# Engineering an antibody Fv against a hybrid cluster-associated redox disulfide protein

The target was the hybrid cluster-associated redox disulfide protein from Hyphomicrobiales.

Target sequence: MTDPCAVGPDMVLDDLMRTWPATIGVLIRYRMLCIGCPINAFHTVAEACAAHGVDEACFTADLIEAAVGGERADTG

Starting Fv, with each chain numbered sequentially: VH: QVQLVQSGAEVKKPGASVKVSCKASGYTFTETAMHWVRQAPGQGLEWMGRILPKKGTAKYAPRLQDRVTMTRDTSTSTVYMELSSLRSEDTAVYYCASLLNRRNYWGQGTTVTVSS VL: DVVMTQSPLSLPVTLGQPASISCKSSQSLLSEYGNNNLNWFQQRPGQSPRRLIYQVSKREPGVPDRFSGSGSGTDFTLKISRVEAEDVGVYYCLQRNAPPWLFGQGTRLEIK

All structures and binding outcomes here came from prediction, and none was measured.

## CDR-H1 and CDR-H2

Trial 1 introduced VH T30Y+K54T+K55Y. VH Thr30 had grazed target Asp15, VH Lys54 had formed a salt bridge with that aspartate despite lying near target Arg18, and VH Lys55 had rested against target Phe42. The variant ranked far lower than the starting design, which remained the current lead. It could not be placed reliably on the target. Loss of the salt bridge was a plausible cause, but the three mutations were not tested separately.

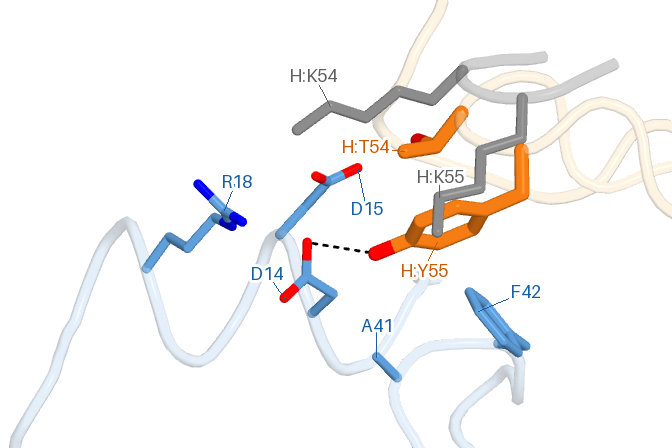
VH K54T+K55Y near target Asp15, Arg18 and Phe42, with old side chains gray, new ones orange and target residues blue. Throughout, dashed lines are the polar contacts of just the one model drawn; the discussion ignores those that don't recur across predictions.

Trial 2 tested VH E31Y. The glutamate had touched target Asp15 and hydrogen-bonded to target Thr19, while its backbone paired with that of target Val12. The prediction was essentially unchanged, and the mutation was not kept. Tyrosine preserved the backbone bond and the Asp15 contact, and its new packing against target Met11 may have offset the lost Thr19 bond.

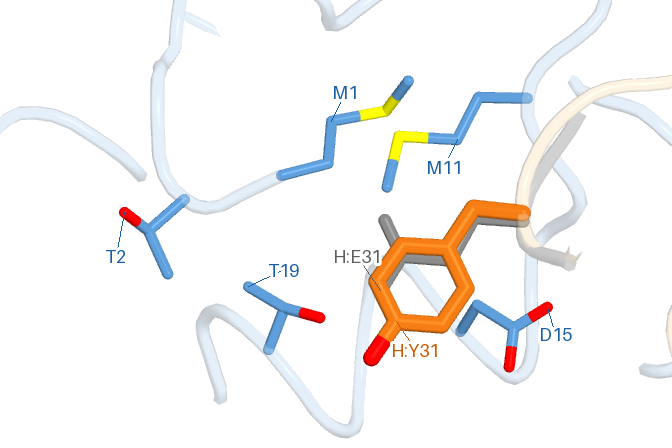
VH E31Y beside target Met11, Asp15 and Thr19.

In trial 3, VH R50N+K55A replaced an arginine that had formed a salt bridge with target Glu47 and the lysine lying against target Phe42. The pair came out far behind in the prediction and was discarded. No dependable complex emerged, perhaps because the short, neutral replacements supplied neither the charge nor the reach of the originals.

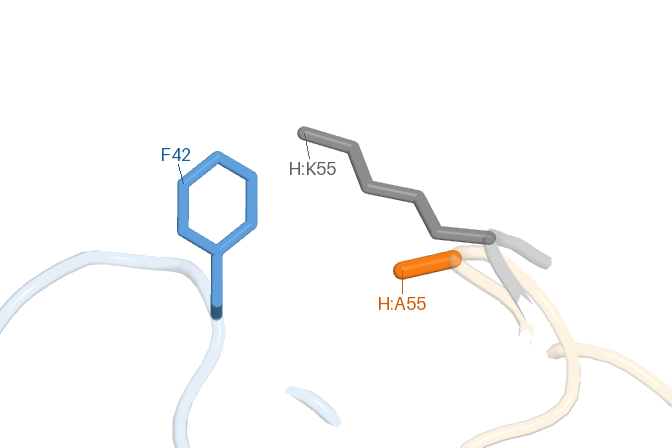
VH K55A beside target Phe42, with the variant superimposed on the earlier pose.

## VH loops along the target's N-terminal segment

Trial 4 made VH S98D+L100I in CDR-H3. The serine had only skimmed target Asp10, and the leucine target Ala6 and Gly8. The change was computed to be strongly unfavorable and was dropped. The binding geometry was too uncertain to interpret, although a new carboxylate near target Asp10 could have caused repulsion.

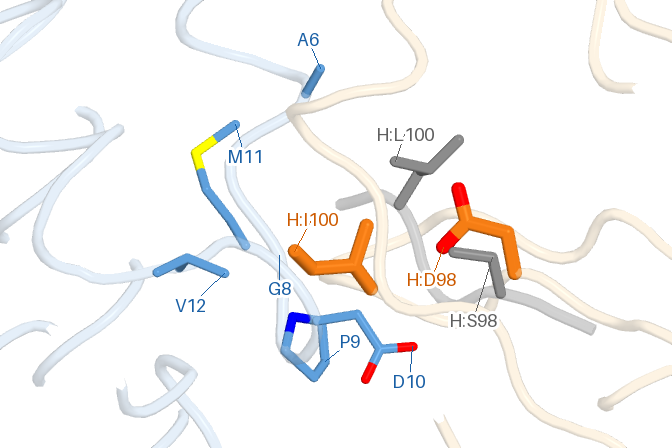
VH S98D+L100I overlaid on the earlier pose, near target Ala6, Gly8 and Asp10.

Trial 5, VH N101G, removed a side chain from a residue that had leaned against target Ala6. The modelled interaction got stronger, and this variant became the current lead. VH Gly101 formed a backbone-to-backbone hydrogen bond with the same alanine. Glycine's small size and conformational freedom probably let the two main chains approach closely enough to pair.

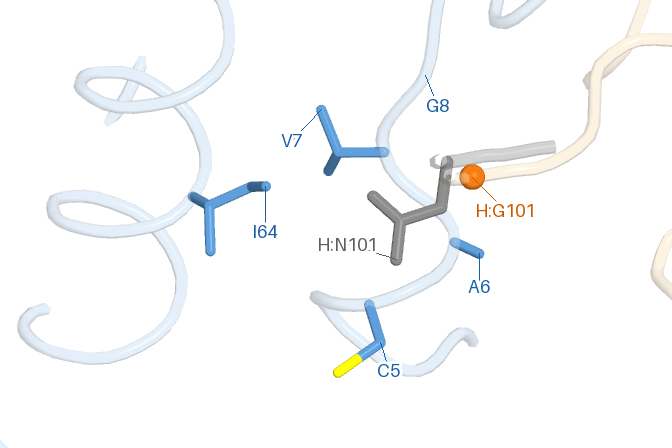
VH N101G beside target Cys5, Ala6 and Val7.

Trial 6 tested VH E31S. In the current lead, the glutamate had hydrogen-bonded to target Thr2, besides touching target Asp15 and pairing with the target's Val12 backbone. Serine ranked higher and was carried forward. It retained the Val12 and Asp15 contacts, although the Thr2 bond disappeared and VL Asn37 lost its packing against target Glu56. The contacts did not explain the gain, but removing a negative charge near Asp15 may have helped. If so, tyrosine's bulk or hydroxyl had cancelled that benefit in trial 2.

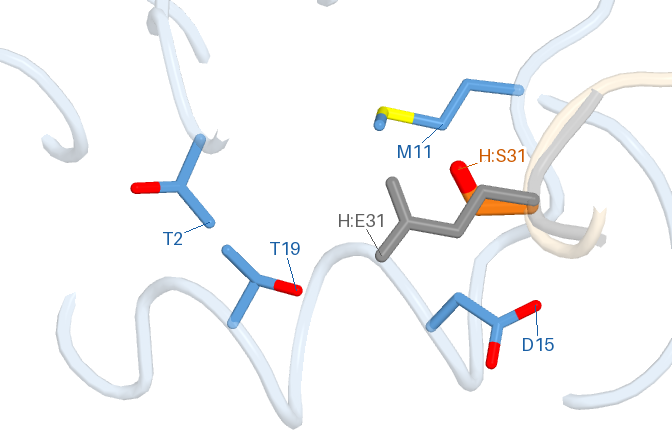
VH E31S among target Thr2, Met11 and Asp15.

Trial 7 combined VH T30D+G101R. The threonine had lain at the edge of target Asp15, and the glycine had provided the backbone bond to target Ala6. The variant came out behind in the prediction and was set aside. VH Arg101 contacted target Ile64 in place of that bond, and VH Leu99 lost its packing with target Pro9 and Asp10. New contacts from VH Thr28 and VL Tyr33 apparently did not compensate, and the aspartate's charge may have added a cost.

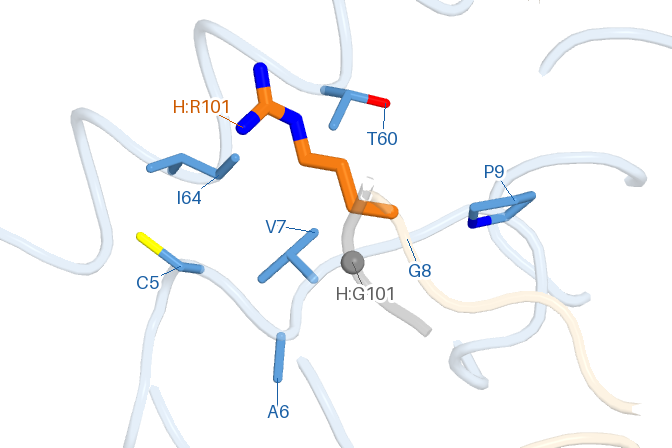
VH G101R with target Ala6, Pro9 and Ile64.

Trial 8 joined VH S31D+L100S to VL N37S. VH Ser31 had contacted target Val12 and Asp15, VH Leu100 had brushed target Ala6, and VL Asn37 had hydrogen-bonded to target Glu56. The combination ranked far lower and was rejected. No trustworthy arrangement was predicted. Returning an acid to the vicinity of Asp15 and shortening the partner of Glu56 were both possible causes.

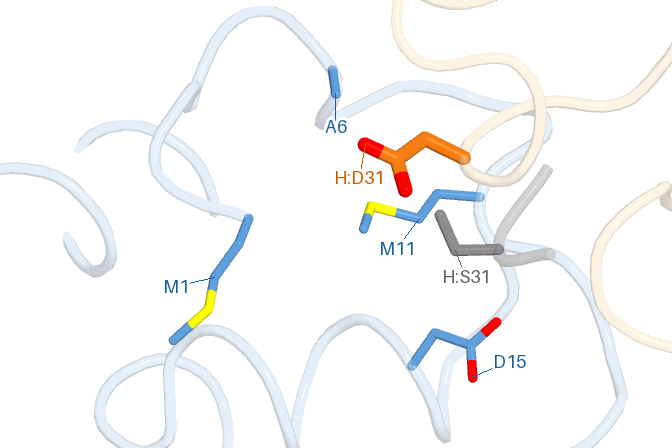
VH S31D near target Met11 and Asp15.

## CDR-H2 opposite target Phe42 and Glu47

Trial 9 made the single mutation VH R50Y, replacing the salt-bridge partner of target Glu47. It was computed to be highly unfavorable, so the arginine stayed. The Fv no longer had a well-defined position on the target. Because nothing else had changed, this suggested that the charge pair was an anchor for which a neutral aromatic ring could not substitute.

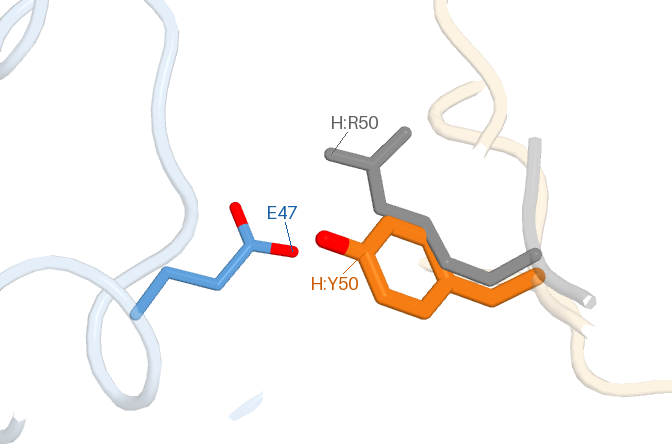
VH R50Y opposite target Glu47, with the variant placed on the earlier pose.

Trial 10 tested VH T28R+R50V. The threonine had made no persistent contact, whereas the arginine had paired with target Glu47. The modelled interaction got much weaker, and neither mutation was kept. Placement was again uncertain, consistent with a need for positive charge specifically at VH position 50, which an arginine on another loop could not meet.

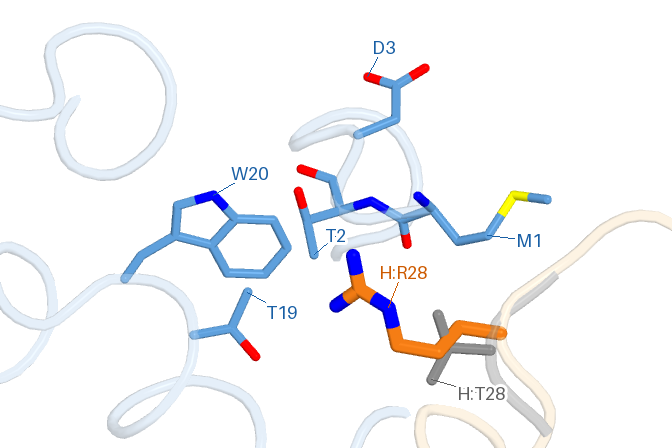
VH T28R superimposed on the earlier pose, near target Met1, Thr2 and Asp3.

Trial 11 introduced VH K55R+L100I, where the lysine had lain against target Phe42 and the leucine had just reached target Ala6. This variant came out ahead in the prediction and became the current lead. VH Arg55 maintained the Phe42 contact, VH Ile100 had no consistent partner, and VL Tyr33 gained a contact with target Gly53. Arginine's flat guanidinium group may have suited the aromatic ring, although neither mutation was isolated. The tolerance of L100I here also made S98D the likelier problem in trial 4.

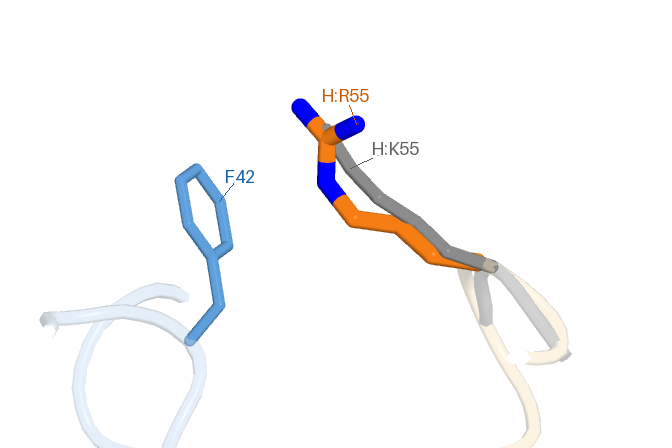
VH K55R beside target Phe42.

## Around target Asp10 and Met11

Trial 12 made VH T32F+L99S. Both original residues had touched target Asp10, and the leucine had also bonded to it through its backbone and contacted target Pro9. The pair was computed to be favorable, and both mutations were retained. VH Phe32 spread across target Ala6, Asp10 and Met11, while VH Ser99 kept the Asp10 interactions but not the Pro9 contact. VH Leu52 also met target Phe42. The ring probably added nonpolar packing, and the smaller serine may have made room for it.

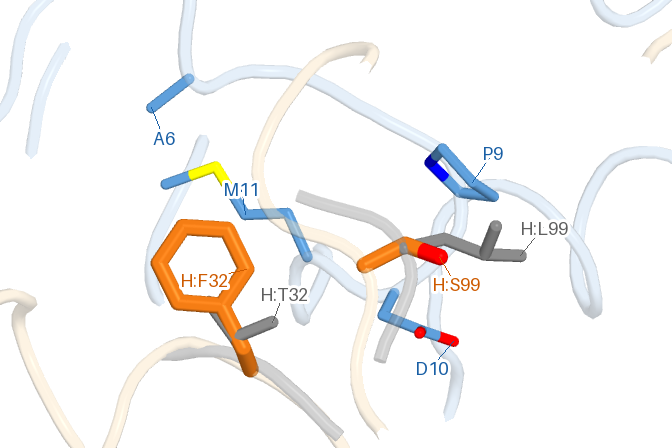
VH T32F+L99S with target Ala6, Pro9, Asp10 and Met11.

Trial 13 tested VH F32Y+R55Q. The phenylalanine had covered target Ala6, Asp10 and Met11, and the arginine had contacted target Ala41 and Phe42. The variant ranked lower and was not adopted. VH Tyr32 touched target Met1, Asp10 and Met11 and hydrogen-bonded to the target's Ala6 backbone, while VH Gln55 reached only Phe42. The cost could have come from partly burying a hydroxyl or from losing arginine's charge and reach.

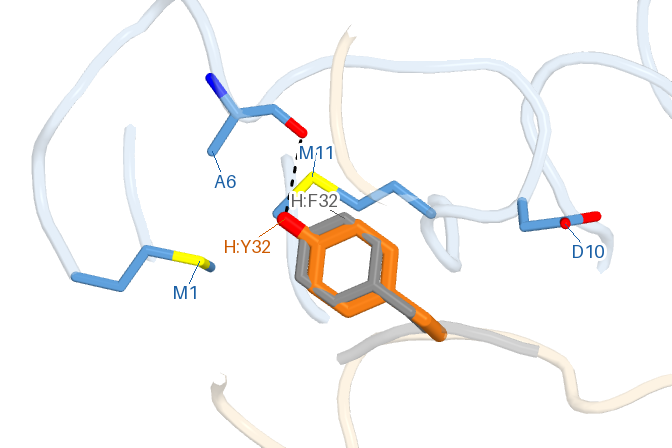
VH F32Y among target Met1, Ala6, Asp10 and Met11.

## The VL loops and their VH neighbors

Trial 14 introduced VL Y33L+G34Q. The tyrosine had rested on target Gly53, and the glycine had grazed target Asp55. The variant ranked about level with the current lead, which stayed in place. Both new residues made only glancing contact with Asp55, and VH Ser99 picked up target Pro9. The aromatic ring therefore seemed dispensable at this edge.

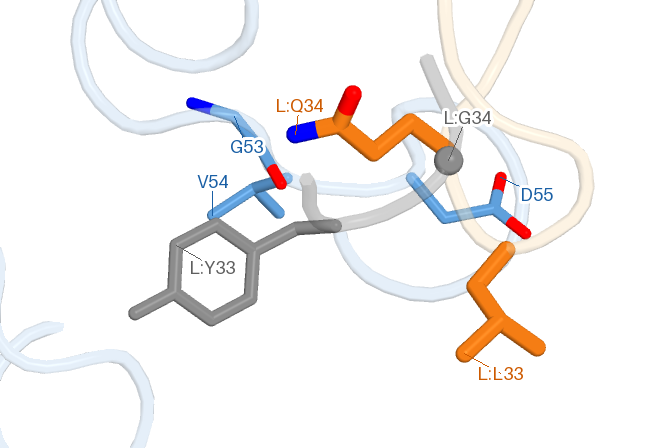
VL Y33L+G34Q near target Gly53, Val54 and Asp55, with the old binder overlaid on the new pose.

Trial 15 paired VH G101F with VL Q55L. The glycine had bonded to the backbone of target Ala6, and the glutamine had touched target Ala57. The modelled interaction became far weaker, and both mutations were dropped. VH Phe101 touched Ala6 without the hydrogen bond, VH Phe32 lost its own Ala6 contact, and VL Leu55 met target Glu56 and Ala57. As in trial 7, bulk at VH position 101 probably obstructed backbone pairing, though the leucine may have contributed.

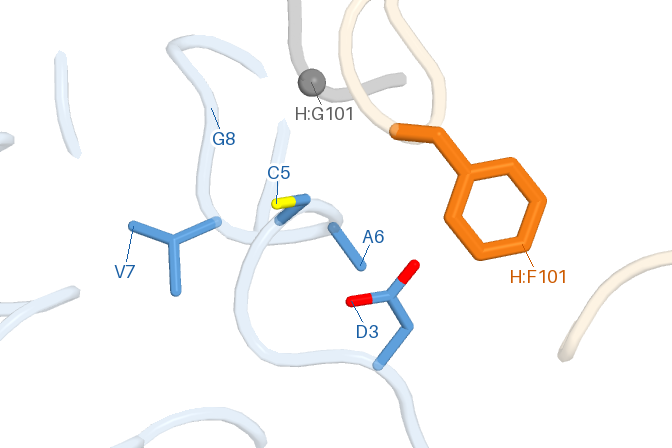
VH G101F beside target Cys5, Ala6 and Val7.

Trial 16 combined VH S99G with VL Y33F+R96Y. VH Ser99 had engaged target Asp10, VL Tyr33 had touched target Gly53, and VL Arg96 had contacted target Pro9 while forming a salt bridge with target Glu56. The variant fell far behind in the prediction and was discarded. The Fv sat differently, with VL Tyr96 bonded to target Asp55, VH Gly99 skimming target Ala57 and VL Phe33 just reaching target Arg31. Losing the salt bridge may have released the original orientation.

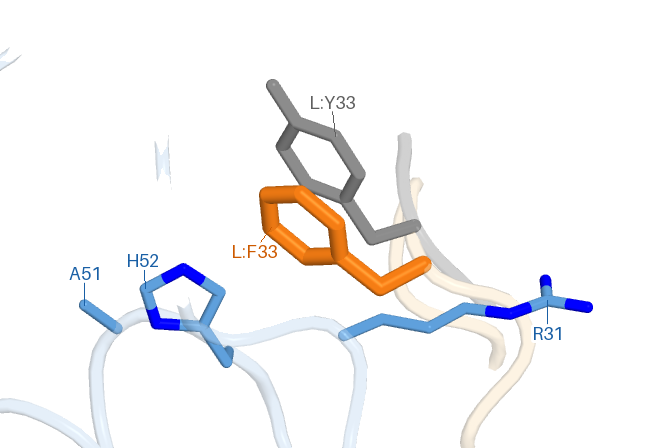
VL Y33F near target Arg31, Ala51 and His52, with the old binder superimposed on the new pose.

Trial 17 joined VH S31F+R102E to VL Y33N. VH Ser31 had contacted target Val12 and Asp15, VH Arg102 had lacked a stable partner, and VL Tyr33 had lain against target Gly53. The combination ranked higher and became the current lead. VH Phe31 kept serine's contacts and added target Thr2 and Met11, while VH Ile100 reached target Ala6. VH Glu102 made no lasting contact, and VL Asn33 only brushed target Gly53 and Val54. Added packing was a plausible explanation, but tyrosine at VH position 31 had brought no gain earlier, so the accompanying mutations or the neighboring VH Phe32 may have mattered.

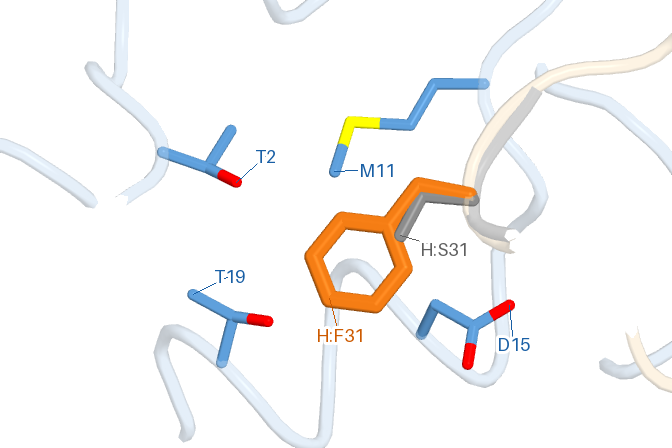
VH S31F among target Thr2, Met11, Asp15 and Thr19.

## The interface as a whole

The trial 17 variant was the best design overall and ranked far higher than the start, with a confidently predicted interface. It carried VH E31F+T32F+K55R+L99S+L100I+N101G+R102E and VL Y33N.

Final Fv sequence: VH: QVQLVQSGAEVKKPGASVKVSCKASGYTFTFFAMHWVRQAPGQGLEWMGRILPKRGTAKYAPRLQDRVTMTRDTSTSTVYMELSSLRSEDTAVYYCASSIGERNYWGQGTTVTVSS VL: DVVMTQSPLSLPVTLGQPASISCKSSQSLLSENGNNNLNWFQQRPGQSPRRLIYQVSKREPGVPDRFSGSGSGTDFTLKISRVEAEDVGVYYCLQRNAPPWLFGQGTRLEIK

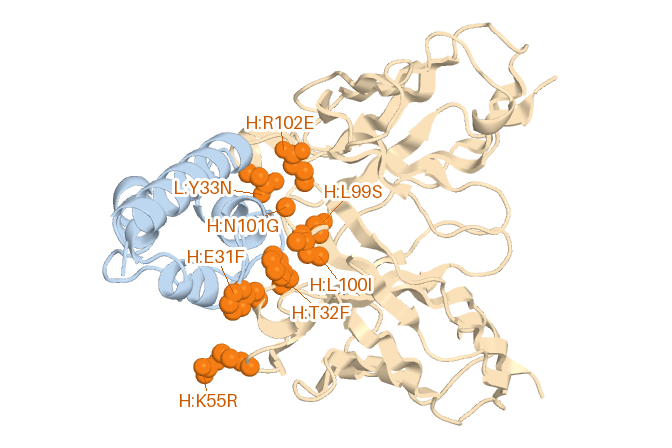
The final complex, with the target pale blue, the binder pale orange and side chains that differ from the start shown as orange spheres.

The predictions favored a binder that paired its main chain with the target's N-terminal segment: VH Gly101 with target Ala6, VH Ala33 with target Asp10, and VH Phe31 with target Val12. VH His35 and the backbone of VH Ser99 also bonded to Asp10. Phenylalanines at VH positions 31 and 32 covered the surface around target Met11, and VH Arg55 lay against target Phe42, although each arrived alongside other mutations.

They also favored keeping positive side chains opposite the target's acids: VH Arg50 at Glu47, VH Lys54 at Asp15, and VL Arg96 at Glu56, which also bonded to VL Asn37. Of these, only VH Arg50 was tested alone. VL position 33 appeared tolerant of smaller residues. The changes to avoid, judging mostly from combined mutations, were neutralizing those basic residues, placing acids near target Asp10 or Asp15, and putting a large side chain at VH position 101.